Interviewer: What chemical problem does this site on Hda, the DnaA regulatory inactivator from Burkholderiales, pose?

Designer: A binder must cover hydrophobic side chains across helices, loops and a strand while accommodating the charges and backbone groups among them. All structures and binding effects here come from computation, not experiment.

Interviewer: The target sequence is: MRQLLLDLGHEAVPDLGAFLPGANAEALSWLRAWPAHDGPLSPLYLWGPSGVGKTHLLRAMIERALALGFGVVWLNAQTCQMWDGAQPESPTLALIDDCERLDAEAQHLAFKLFIESAAAASAEAPPLFIFAAAQVPSVDLPVRDDLRTRLGWGLSFALQPLDEAGLRHALQQEAERRGMALSEDVLAHLLTRHQRDLGSLMGMLDRLDRYALSAHRVVTVPLIKEMLAAEPA

The starting minibinder, which receives the substitutions, is: SMEELRERLMKELKEAIKELEEFAKKSKDKYIRFDAKMMAGILKHLLSMIEKGQFTPFLAEQVERNIRLKRDFLKEYKQ

Asn66, on binder helix 3, hydrogen-bonds to the target's Gly154 backbone. Is glutamate in its place a good idea?

Designer: Bad idea; predicted binding drops sharply. No reliable pose emerges, perhaps because glutamate is longer and cannot donate a hydrogen bond.

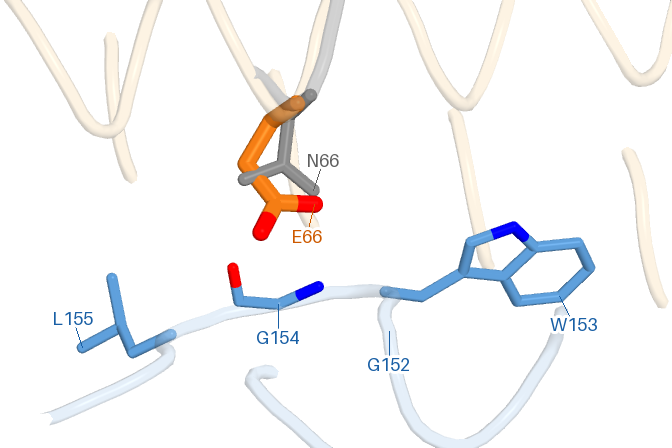
Glutamate (orange) in place of Asn66 (gray), overlaid on the earlier pose, with target Trp153 and Gly154 (blue). In every panel, a dashed line is a polar contact in that particular model; a bond that most other predictions lack is treated as absent in the text.

Interviewer: Met38, on helix 2, rests against target Ala118 and Trp153. How does leucine in its place change binding?

Designer: It erodes predicted binding, leaving the pose uncertain. Branched leucine may fit less readily than flexible methionine.

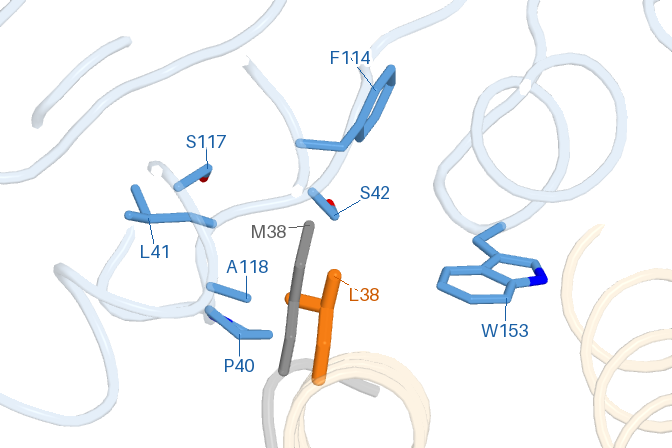
Leucine in place of Met38, with target Ala118 and Trp153.

Interviewer: Arg65, on helix 3, hydrogen-bonds to the target backbone at Gly152 and Gly154. Is tryptophan in its place beneficial, detrimental or neutral?

Designer: Strongly detrimental in the prediction, with no dependable pose. A rigid ring probably cannot reproduce arginine's bonds.

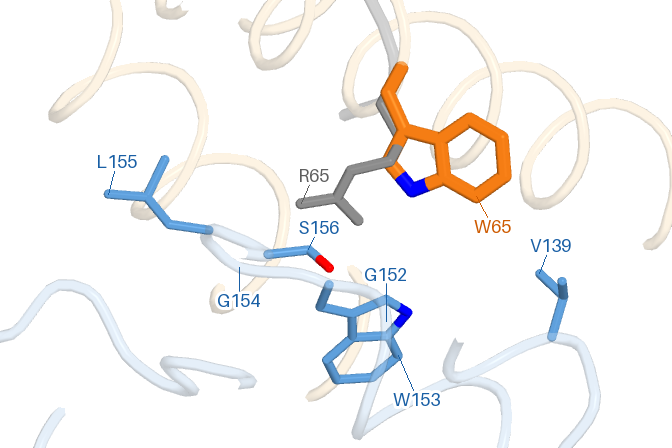
Tryptophan in place of Arg65, with target Gly152 and Gly154.

Interviewer: Gly41, on helix 2, grazes target Pro40. Phenylalanine in its place: good idea or bad?

Designer: Bad; modelled binding falls steeply. The pose is unresolved, but the ring may lack room.

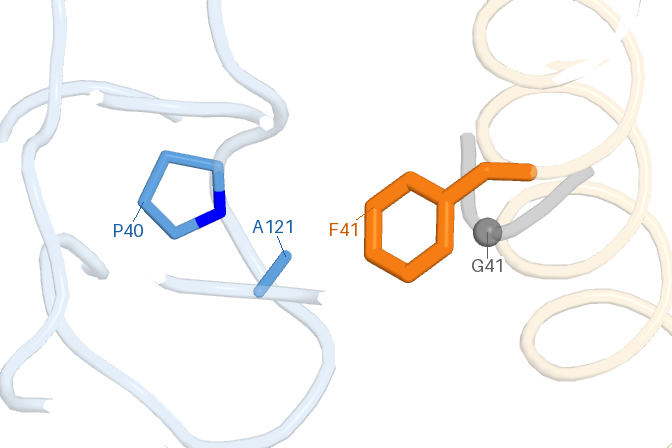
Phenylalanine in place of Gly41, with target Pro40 and Ala121.

Interviewer: Loop residue Thr56 brushes target Glu26. What does asparagine in its place do?

Designer: It leaves predicted binding about as is. Asparagine hydrogen-bonds to that glutamate, perhaps only repaying the cost of displacing water.

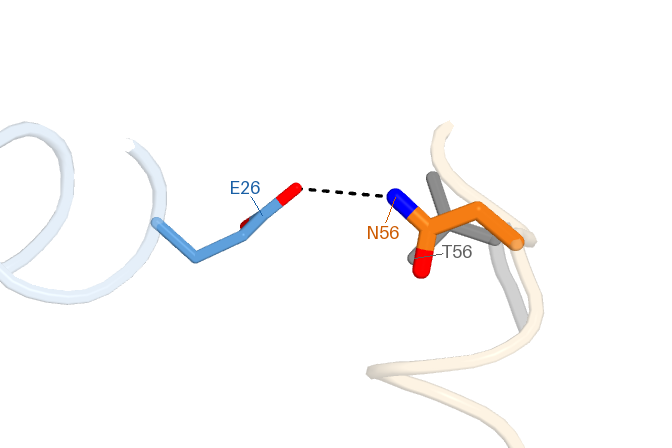
Asparagine in place of Thr56, with target Glu26.

Interviewer: How would you label glutamine in place of Asn66, the partner of target Gly154?

Designer: Highly detrimental to computed binding, with no trustworthy pose. The amide remains, so added length is the likely problem.

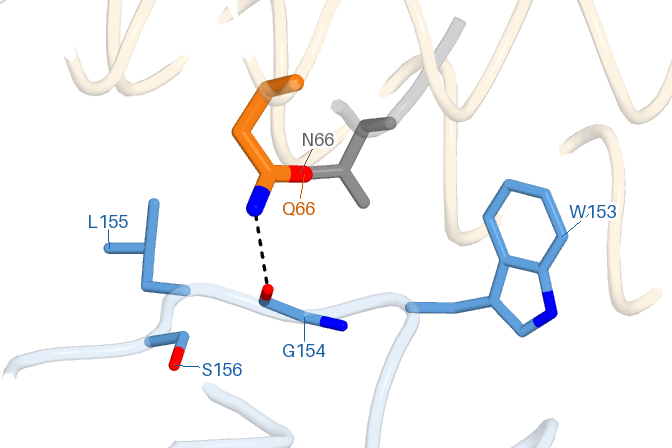
Glutamine in place of Asn66, with target Trp153 and Gly154.

Interviewer: Gln62, on helix 3, touches target Leu155 and hydrogen-bonds to the target's Ser156 backbone. Is asparagine in its place a good idea?

Designer: Good idea; predicted affinity rises greatly, making this the current lead. Both contacts persist, while binder Met38 reaches target Ser117 and binder Thr56 bonds to target Glu26. The shorter amide may seat the binder closer.

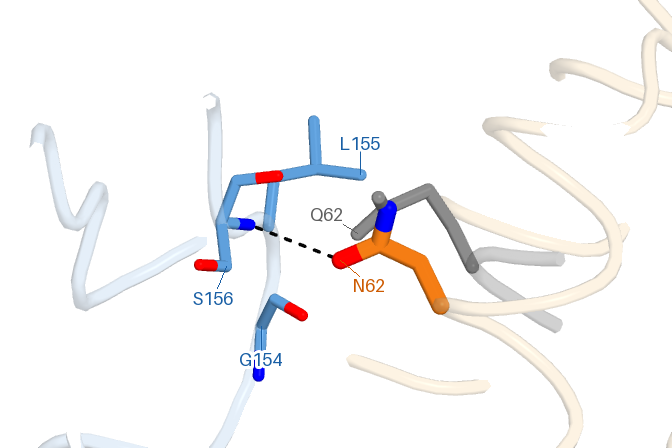
Asparagine in place of Gln62, with target Leu155 and Ser156.

Interviewer: In that lead, Phe34 on helix 2 lies against target Ala118, Ala119 and Ser122. How does asparagine in its place affect binding?

Designer: It boosts predicted binding and is carried forward. Asparagine still meets target Ala118 and Ser122, adding a hydrogen bond to the serine that plausibly explains the gain.

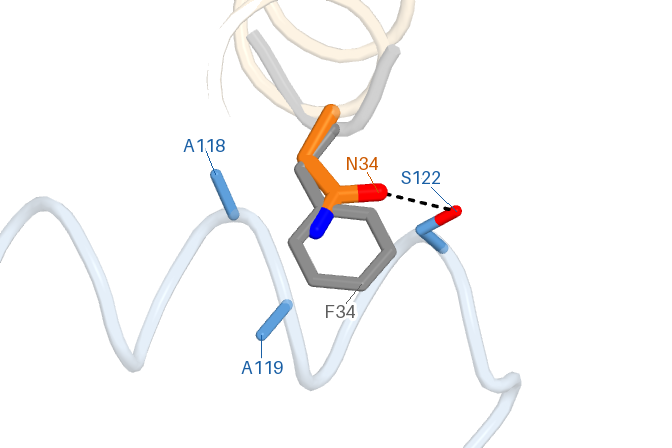
Asparagine in place of Phe34, with target Ala118, Ala119 and Ser122.

Interviewer: Ile42, on helix 2, nestles against target Leu41, Trp153 and Gly154. Which label fits histidine in its place?

Designer: Severely detrimental, as modelled. Histidine touches target Leu41 and Ser42, bonding to the latter's backbone, and contacts form elsewhere. These apparently cannot replace hydrophobic packing against target Trp153.

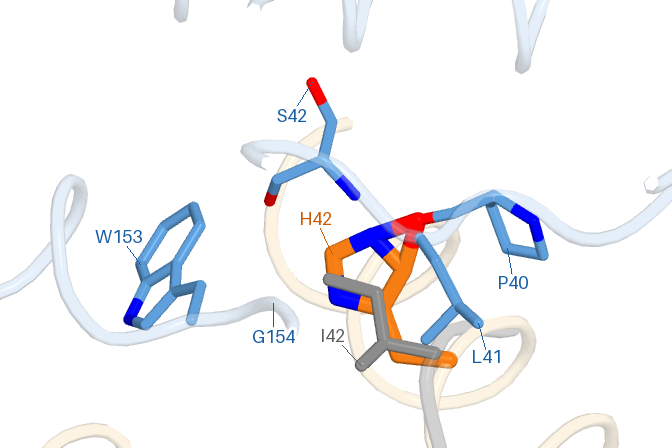
Histidine in place of Ile42, with target Leu41, Ser42 and Trp153.

Interviewer: Asn34 touches target Ala118 and bonds to target Ser122. Serine in its place: good or bad?

Designer: Bad; expected binding plunges. Serine only skims that target helix, probably too short to keep the bond.

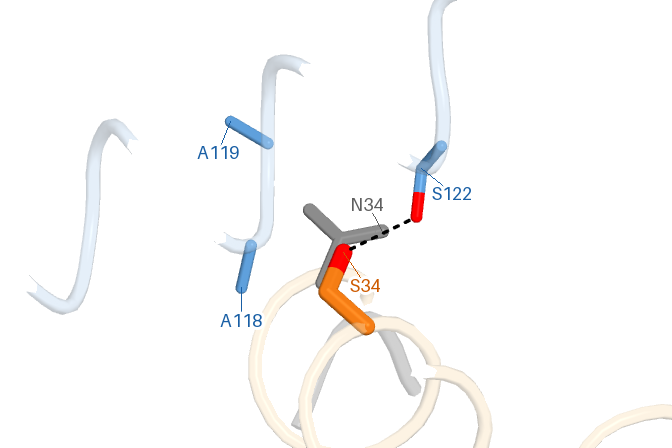
Serine in place of Asn34, with target Ala118 and Ser122.

Interviewer: Against those same target residues, what does tryptophan in place of Asn34 do?

Designer: It weakens computed binding. The ring meets target Ala119 and Ser122 without the hydrogen bond, suggesting bulk cannot make up for it.

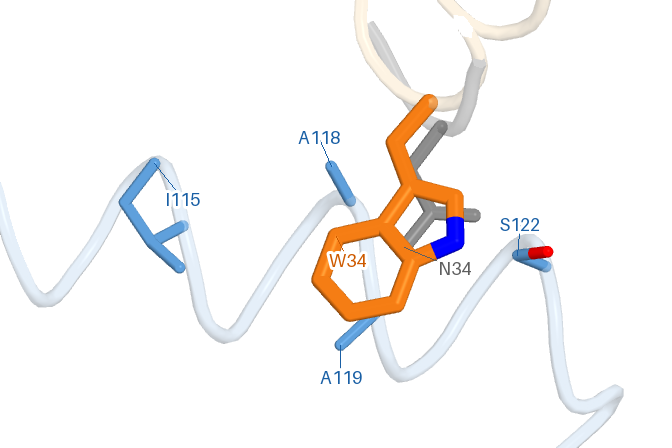
Tryptophan in place of Asn34, with target Ala119 and Ser122.

Interviewer: And your label for methionine in place of Asn34, the partner of target Ser122?

Designer: Strongly detrimental in the prediction. Methionine contacts target Ala118 and Ala119 but loses the serine, which likely accounts for the drop.

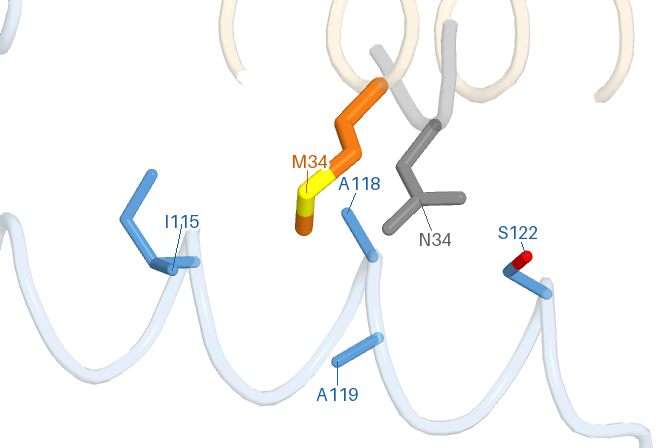
Methionine in place of Asn34, with target Ala118, Ala119 and Ser122.

Interviewer: Phe58, on helix 3, leans on target Glu26 and Phe157. Is threonine in its place a good idea?

Designer: Good idea; predicted affinity rises, and this becomes the current lead. Threonine still touches target Phe157 and hydrogen-bonds to target Glu26, which probably prefers a hydroxyl to a ring. Binder His45 and Ser48 also gain bonds to target Trp30 and Asp38, respectively.

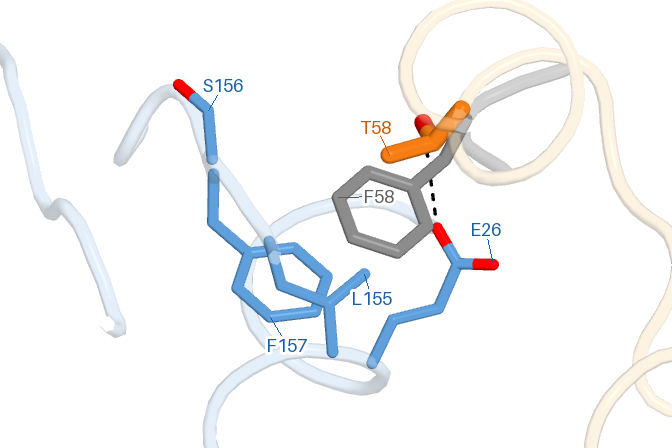
Threonine in place of Phe58, with target Glu26 and Phe157.

Interviewer: Thr56 now packs against and bonds to target Glu26. How does serine in its place change things?

Designer: Modelled binding barely moves, so threonine stays. Serine keeps the bond, suggesting the methyl group matters little.

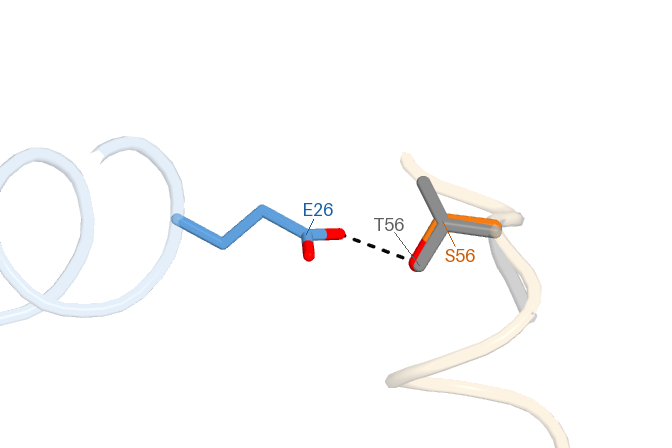
Serine in place of Thr56, with target Glu26.

Interviewer: Which label suits aspartate in place of Asn34, beside target Ala118 and Ser122?

Designer: Neutral, by prediction, and asparagine stays. Aspartate preserves the packing and hydrogen bond, so shape seems to matter more than charge.

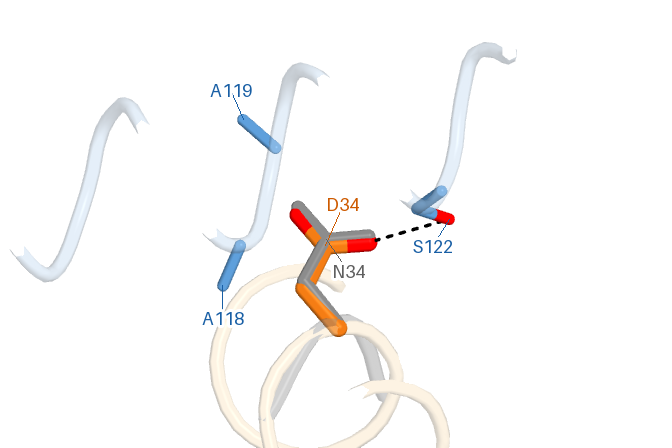
Aspartate in place of Asn34, with target Ala118 and Ser122.

Interviewer: At this step, Asn66 touches target Trp153 besides bonding to target Gly154. Leucine in its place: good or bad?

Designer: Bad; predicted binding drops. Leucine touches both but cannot make the backbone bond, a likely cause. Binder Met38 also loses target Trp153, and binder Lys37 its bond to target Ser122.

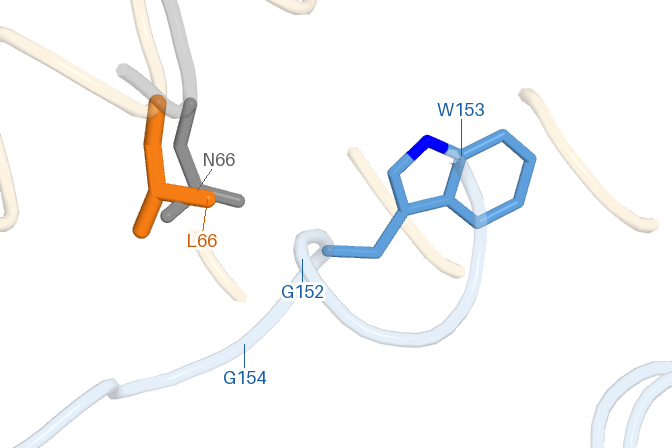
Leucine in place of Asn66, with target Trp153 and Gly154.

Interviewer: Lys52, on helix 2, forms a salt bridge with target Asp38. What does leucine in its place do?

Designer: Computed binding holds roughly steady, and lysine stays. Leucine finds no lasting contact, and binder Ser48 loses its bond to that aspartate. Competition from water may make these interactions worth little.

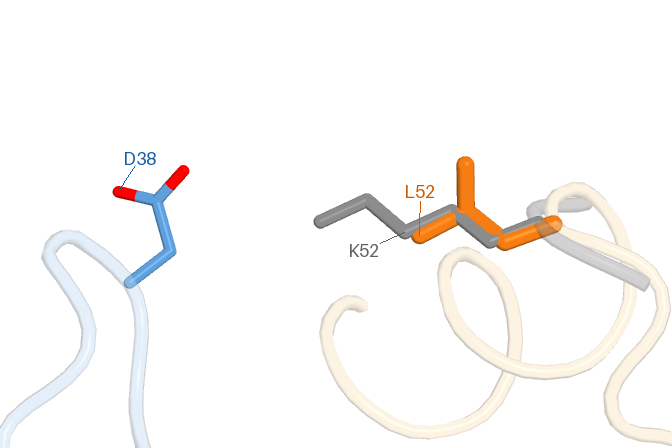
Leucine in place of Lys52, with target Asp38.

Interviewer: Which design ranks highest overall?

Designer: The one with asparagine in place of both Phe34 and Gln62, and threonine in place of Phe58. It is predicted to bind far better than the start, with a confidently modelled interface.

Its sequence is: SMEELRERLMKELKEAIKELEEFAKKSKDKYIRNDAKMMAGILKHLLSMIEKGQFTPTLAENVERNIRLKRDFLKEYKQ

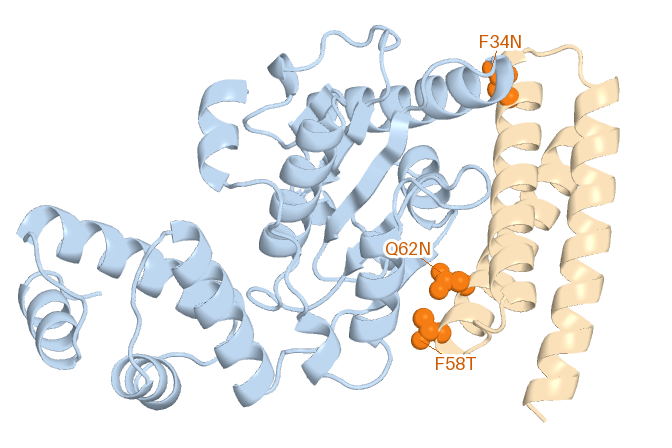
The final complex, with the target pale blue, the binder pale orange and side chains differing from the start as orange spheres.

Interviewer: So what does this target want from a binder?

Designer: The predictions favor hydrophobic packing around target Trp153, supplied by binder Met38, Met39, Ile42 and Leu69. Alongside it, they favor hydrogen bonds to the target backbone from binder Asn62, Arg65 and Asn66. Reach matters: asparagine outranks glutamine at both 62 and 66.

They also favor asparagine or aspartate at binder position 34, facing target Ser122, and threonine over phenylalanine at 58, facing target Glu26. Binder positions 52 and 56 tolerate the substitutions tried.

On the binder, they argue against aromatic bulk at 41 or 65, leucine at 38, histidine at 42, and side chains at 34 or 66 that give up the hydrogen bond.